# Fitting a nanobody to a winged helix-turn-helix domain

A surface that mixes oily side chains, charges and exposed backbone poses a chemical puzzle: a binder has to cover the oil without stranding polar groups away from water. The surface here belongs to a winged helix-turn-helix domain-containing protein from Bacillus pseudomycoides.

Target sequence: RGNQATIQEKEPVSETIECLDLKIDPTKRRVFVCGHEIELTVKEFEVLYIMAKHPKQVFSRSQLLEQIWNFEYEGCTNAVTVVMSRLREKLEKHTT

Starting nanobody: QVQLQESGGGLVQAGGSLRLSCAASGNIILIIRMGWYRQAPGKERELVASIWNDGSTNYADSVKGRFTISRDNAKNTVYLQMNSLKPEDTAVYYCAAGDLLLRFVPPDDPEYYAYWGQGTQVTVSS

Predicted starting complex, target first:
Amino acid sequence: RGNQATIQEKEPVSETIECLDLKIDPTKRRVFVCGHEIELTVKEFEVLYIMAKHPKQVFSRSQLLEQIWNFEYEGCTNAVTVVMSRLREKLEKHTT
Amino acid sequence: QVQLQESGGGLVQAGGSLRLSCAASGNIILIIRMGWYRQAPGKERELVASIWNDGSTNYADSVKGRFTISRDNAKNTVYLQMNSLKPEDTAVYYCAAGDLLLRFVPPDDPEYYAYWGQGTQVTVSS
């Protein structure tokens, strides 16, 4: 989608992201926490990946809706909040 | 839930040095930035120094050249080496940590930081 051009546009090679105990494989769309694979929905993965790939960028909820939901999610800004909450729960389950 | 524990504060004469430590524990997988704020009596809390997971750093103008922030990833601990201390550095110093998923405000905004320590007092006598 053209929206990657506003955040990162240089035909990036899909790169595995490793940060401490978090590993993201964008090519196979797999995520590992402390070596354990966790299952994410499509939207959960896309939010995690874009935020992890741009750790210093401030995001608005509108930017996430545009880039992840392609403005197809009319009038429901709650979608970002729900996805963020579920994503956090899944990621943190293995660190306690 | 992340716990931040500061140590290393105290009383020191002007021109002296102190090293602050902040150990992070708990669900730290989402922590991408850590830093130090300080609050002097009657003043607002201000950013002193910060460090990202990639090692890049940022400093307040008032401490550049005197303070150094560093991170030991194996211990999940951030340090603030404070040299050439001045009486105006007297404040409570707070450790703070920023979360990967809570980035709807700029990093220099205190609301960027989801987790805070209890603070450690630094007093610089003349």

All structures and binding effects described here are computed, not measured in a laboratory. Numbering runs sequentially along each chain rather than by an antibody convention. Every substitution is in the nanobody, whose binding loops are CDR1, CDR2 and CDR3.

## Step 1: L100V + L101Q

L100V + L101Q may render the nanobody far less potent at binding than the starting design. In CDR3, L100 rests against target A52, and L101 against M84, L87 and R88 on a target helix. The variant has no reliable pose, but shortening one leucine and making the other polar plausibly weakens this hydrophobic contact.

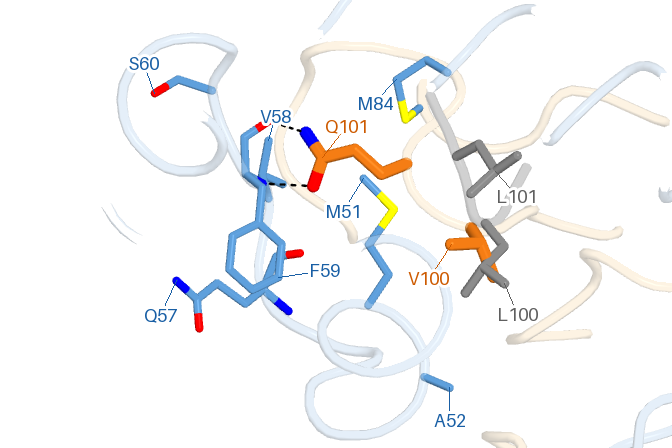
L100V + L101Q, with old side chains gray, new ones orange, and target residues including M51, A52 and M84 blue. Throughout, dashed lines are the polar contacts of just the one model drawn; the text goes by what most predictions agree on, which may be fewer bonds.

## Step 2: L100W

L100W likely gives a poorer binder than the starting design. The variant cannot be placed confidently on the target. Tryptophan is hydrophobic too, but may be too bulky for the space beside target A52.

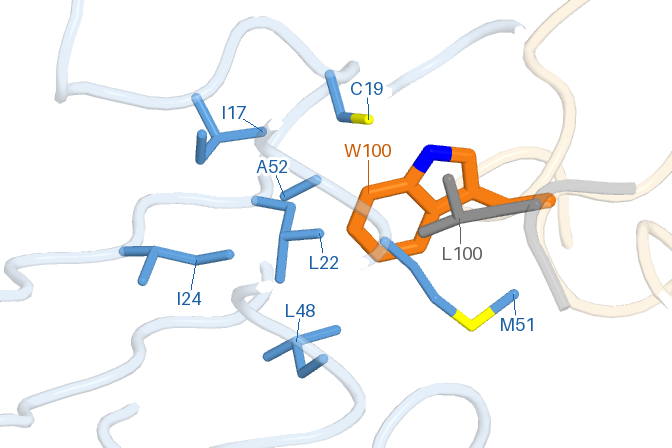
L100W with target residues including L48, M51 and A52.

## Step 3: S56R + L101G

Relative to the starting design, S56R + L101G is predicted to make a far poorer binder. S56 originally hydrogen-bonds to target K56, which an arginine could repel, while glycine removes the side chain lying against target M84, L87 and R88. No dependable pose emerges, and either substitution could be responsible.

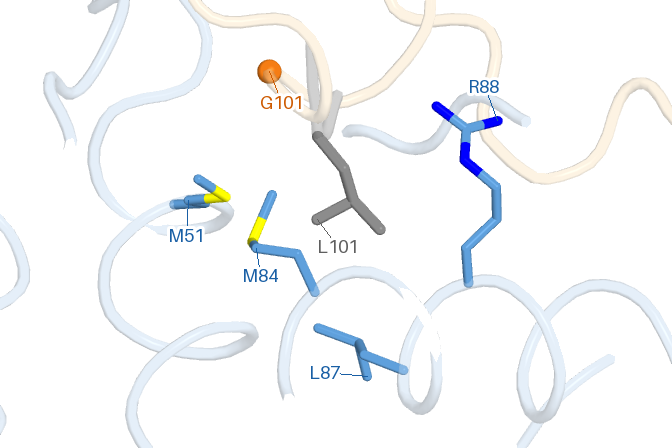
L101G with target M51, M84, L87 and R88.

## Step 4: R103Q

Under R103Q, predicted affinity moves upward, making this the best design so far. In CDR3, R103 hydrogen-bonds to the target backbone at M51, H54, P55 and Q57. Of these bonds, glutamine keeps only that to M51. It preserves the packing against target M51, P55 and F59 and the backbone pairing with F59, while binder F104 gains contact with M51.

The contacts alone do not explain the gain. Perhaps a neutral amide is cheaper to pull out of water than a charged arginine.

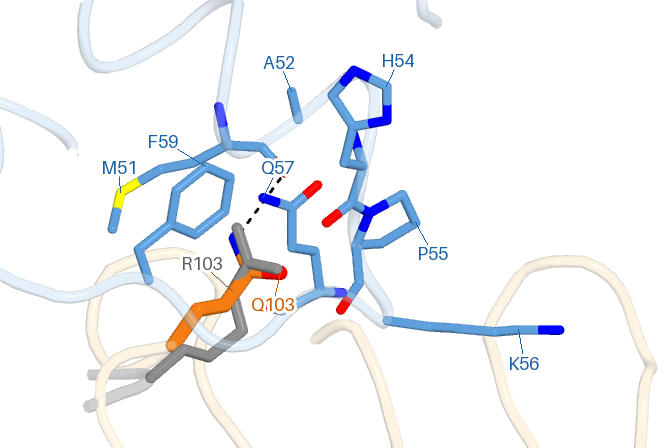
R103Q with target residues including M51, H54, P55, Q57 and F59.

## Step 5: I28L + I32Y

Next to the best design so far, the I28L + I32Y variant is expected to bind worse. In CDR1, L28 loses the isoleucine's faint contact with target L20. Y32 stays against target P55 and adds a hydrogen bond to its backbone, and binder Q103 gains bonds to the target backbone at H54 and Q57. These apparent gains leave the decline unexplained.

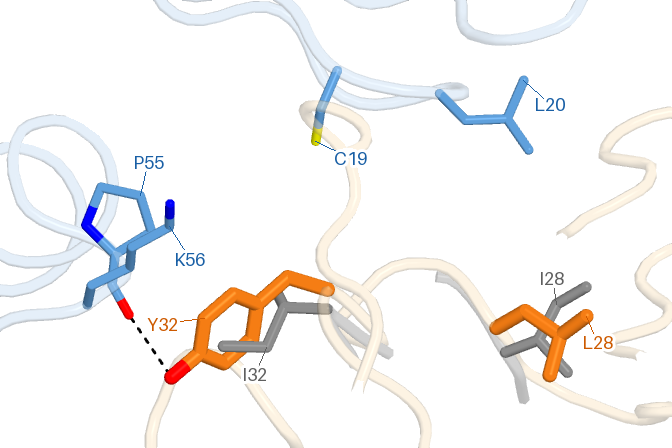
I28L + I32Y with target C19, L20, P55 and K56.

## Step 6: I29V

Under I29V, the modelled interface becomes neither appreciably stronger nor weaker. Valine is a carbon shorter but reaches the same target residues, D21, L22, V33 and T95, which suggests that either branched side chain fits. The design keeps I29.

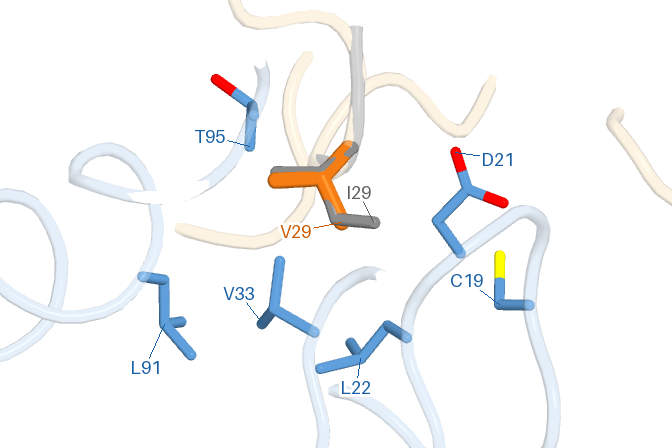
I29V with target residues including D21, L22, V33 and T95.

## Step 7: W52Y + F104L

W52Y + F104L may leave the nanobody less potent at binding than the best design so far. Y52 leans on target K56 as the tryptophan does. F104 spans target M51, F59, S60, R61, L64 and M84, whereas leucine reaches only M51 and F59. That shrunken footprint is the likelier cause, though this pair does not isolate it.

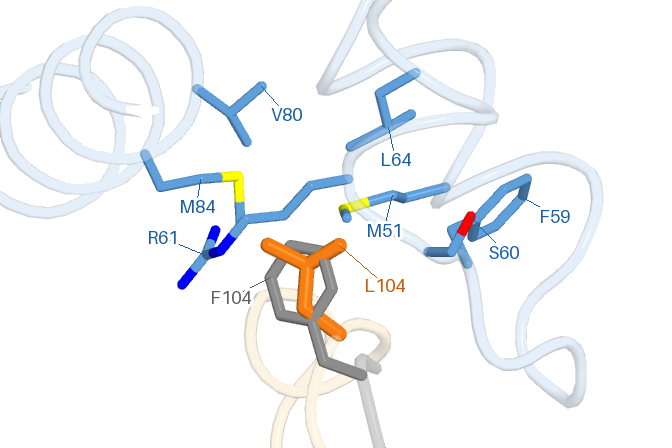
F104L with target residues including M51, F59, R61, L64 and M84.

## Step 8: I29N + L101K

I29N + L101K likely gives a far poorer binder than the best design so far. With no trustworthy pose, only the old contacts offer clues. Asparagine would bring a polar group to target L22 and V33, and lysine a positive charge to the target's oily M84 and L87 and positive R88.

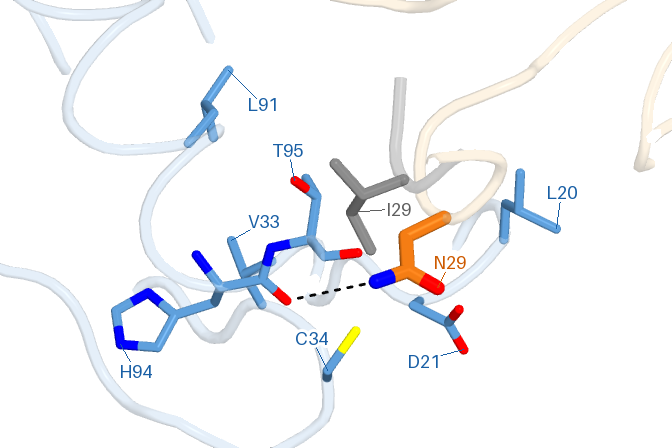
I29N with target residues including D21, V33, L91 and T95.

## Step 9: F104G

Relative to the best design so far, F104G makes a poorer predicted binder. The ring's broad contact is gone, and glycine merely grazes target V58 and F59. Binder Q103 also loses its hold on target M51, suggesting that the ring helps seat its neighbor. New contacts from binder P107 and Y112 to target V58 apparently do not compensate.

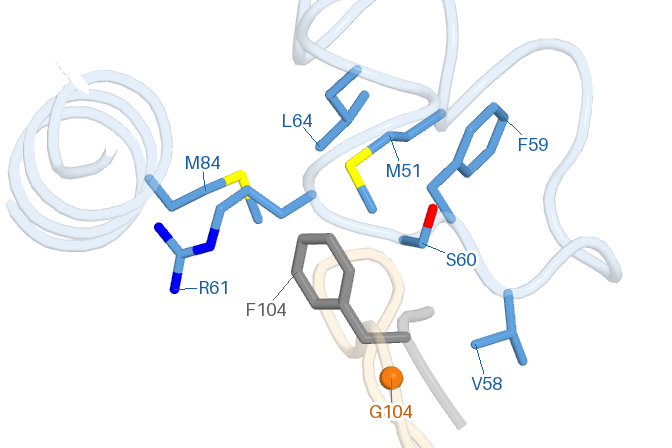
F104G with target residues including M51, V58, F59 and M84.

## Step 10: I29V + F104Y

Under I29V + F104Y, computed affinity moves downward. Y104 keeps target M51, R61 and M84 but loses F59, S60 and L64, and V29 loses target D21. Since I29V alone is about neutral, suspicion falls on the tyrosine, whose hydroxyl may fit badly in this largely nonpolar patch.

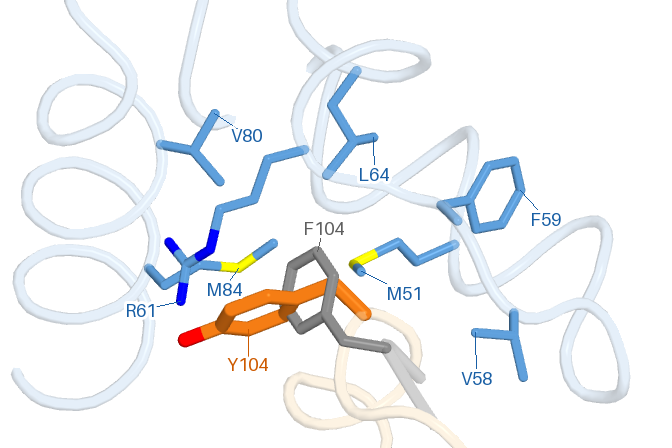
F104Y with target residues including M51, F59, R61, L64 and M84.

## Step 11: L102K + Y115W

L102K + Y115W may render the nanobody more potent at binding, and both join R103Q in the best design so far. These CDR3 positions only brush target R88, before and after. W115 loses the tyrosine's slight contact with target E92, and binder D99 no longer sits close to that same acid. Less repulsion between negative charges could explain the gain, but neither substitution can be credited alone.

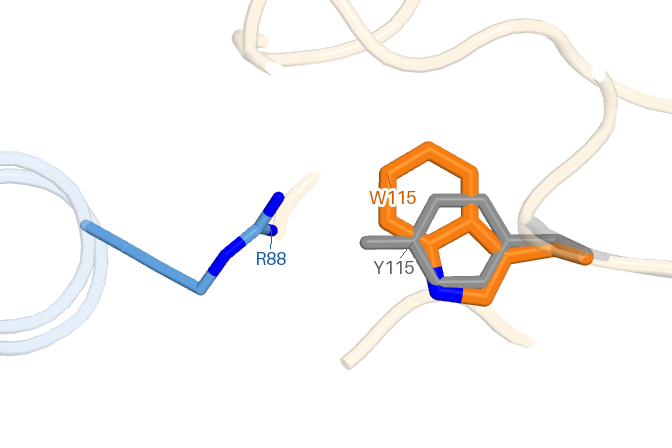
Y115W with target R88, the old binder laid onto the new pose.

## Step 12: D99T

D99T likely yields a far poorer binder than the best design so far. D99 forms a salt bridge with target R88, while neutral threonine finds no lasting contact with the target. So large a drop from a single substitution suggests that this charge pair is an anchor.

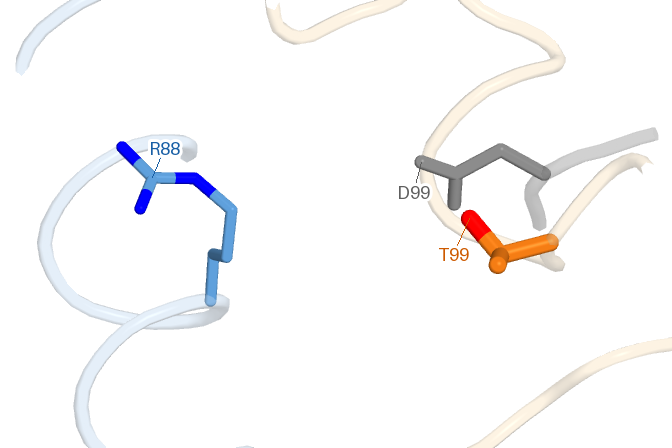
D99T with target R88.

## Step 13: I29V + Q103R

Relative to the best design so far, I29V + Q103R is predicted to make a poorer binder. Arginine recovers its hydrogen bonds to the target backbone, but binder L100 and F104 lose target M51, and binder I32 loses target P55. V29 also slips away from target D21 and T95. Read with steps 4 and 6, this points to glutamine as the better fit at 103.

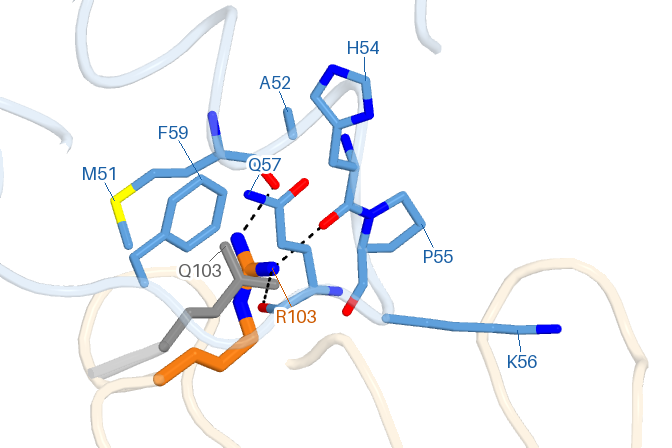
Q103R with target residues including M51, H54, P55, Q57 and F59.

## Step 14: L30Y + D54Y

Under L30Y + D54Y, expected affinity falls sharply. In the best design so far, L30 lies against target L91 and E92, and D54 forms a salt bridge with target K56. Tyrosine could crowd the first site and removes the charge at the second, but the variant's pose is too uncertain to tell which matters.

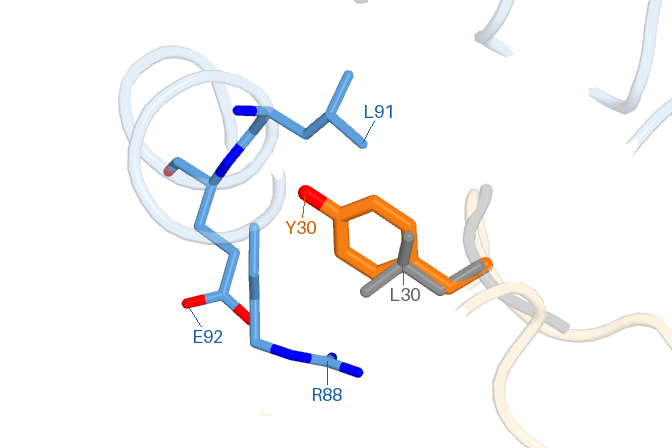
L30Y with target R88, L91 and E92.

## Step 15: P106G + Y112F

Next to the best design so far, the P106G + Y112F variant is predicted to bind better, and both substitutions are kept. Before and after, binder position 106 only skims target V58, and 112 makes no consistent target contact. The pose shifts, with binder N27 leaving target E92 and binder L30 leaving target L91. Direct contacts do not explain the gain, though glycine's flexibility or the loss of a hydroxyl might let CDR3 settle differently.

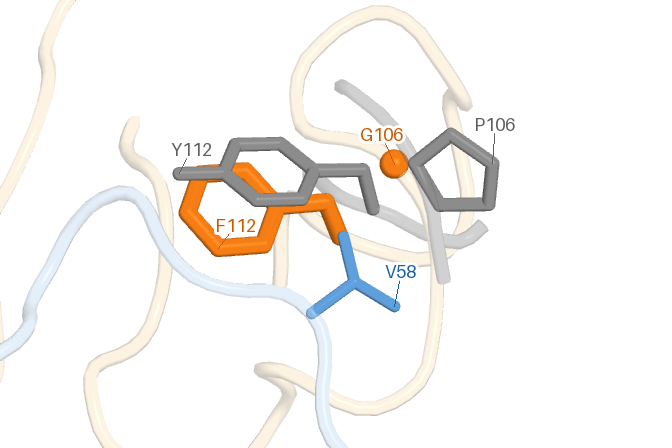
P106G + Y112F with target V58.

## Step 16: D54P + S56D

Under D54P + S56D, the modelled interface becomes far weaker. P54 loses the salt bridge to target K56, while D56 forms one in place of serine's hydrogen bond. The relocated bridge may be a poor replacement, or proline may distort CDR2.

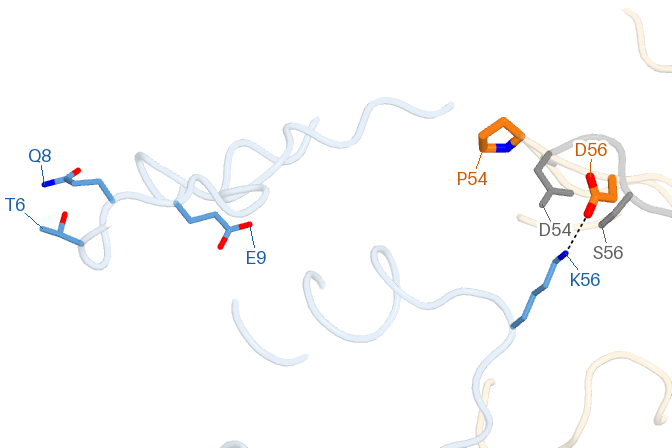
D54P + S56D with target T6, Q8, E9 and K56.

## What this target wants from a binder

The best design overall carries L102K + R103Q + P106G + Y112F + Y115W and is predicted to bind far better than the start.

Final nanobody: QVQLQESGGGLVQAGGSLRLSCAASGNIILIIRMGWYRQAPGKERELVASIWNDGSTNYADSVKGRFTISRDNAKNTVYLQMNSLKPEDTAVYYCAAGDLLKQFVGPDDPEFYAWWGQGTQVTVSS

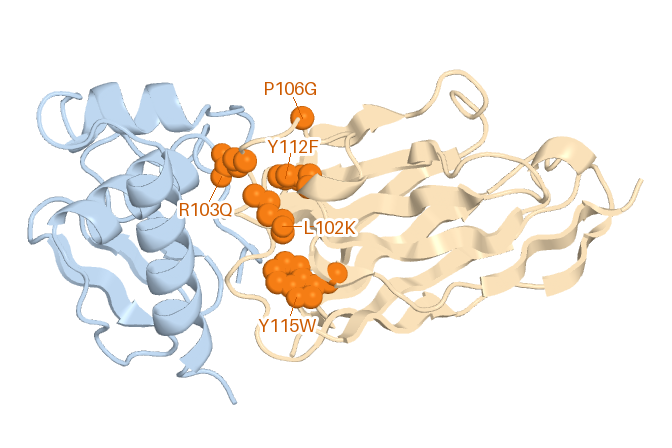
The final complex, with the target pale blue, the binder pale orange and side chains that differ from the start as orange spheres.

The predictions favor a CDR3 that carries the interface with varied chemistry. They favor aspartate at 99 to pair with target R88, and leucines at 100 and 101 against target A52 and the helix bearing M84. At 103, neutral glutamine suits the target backbone better than arginine. At 104, phenylalanine spans target M51, F59, L64 and M84.

Around this core, they favor a branched hydrophobic residue at binder position 29 and, on evidence from paired substitutions only, aspartate at 54 facing target K56. CDR3 positions with little direct contact offer room for predicted gains.

They argue against tryptophan at 100, removing the charge at 99 or 54, and shrinking or hydroxylating F104. Polar residues and glycine at 101 also look risky, though each comes with a second substitution. Extra hydrogen bonds alone are an unreliable guide to predicted affinity.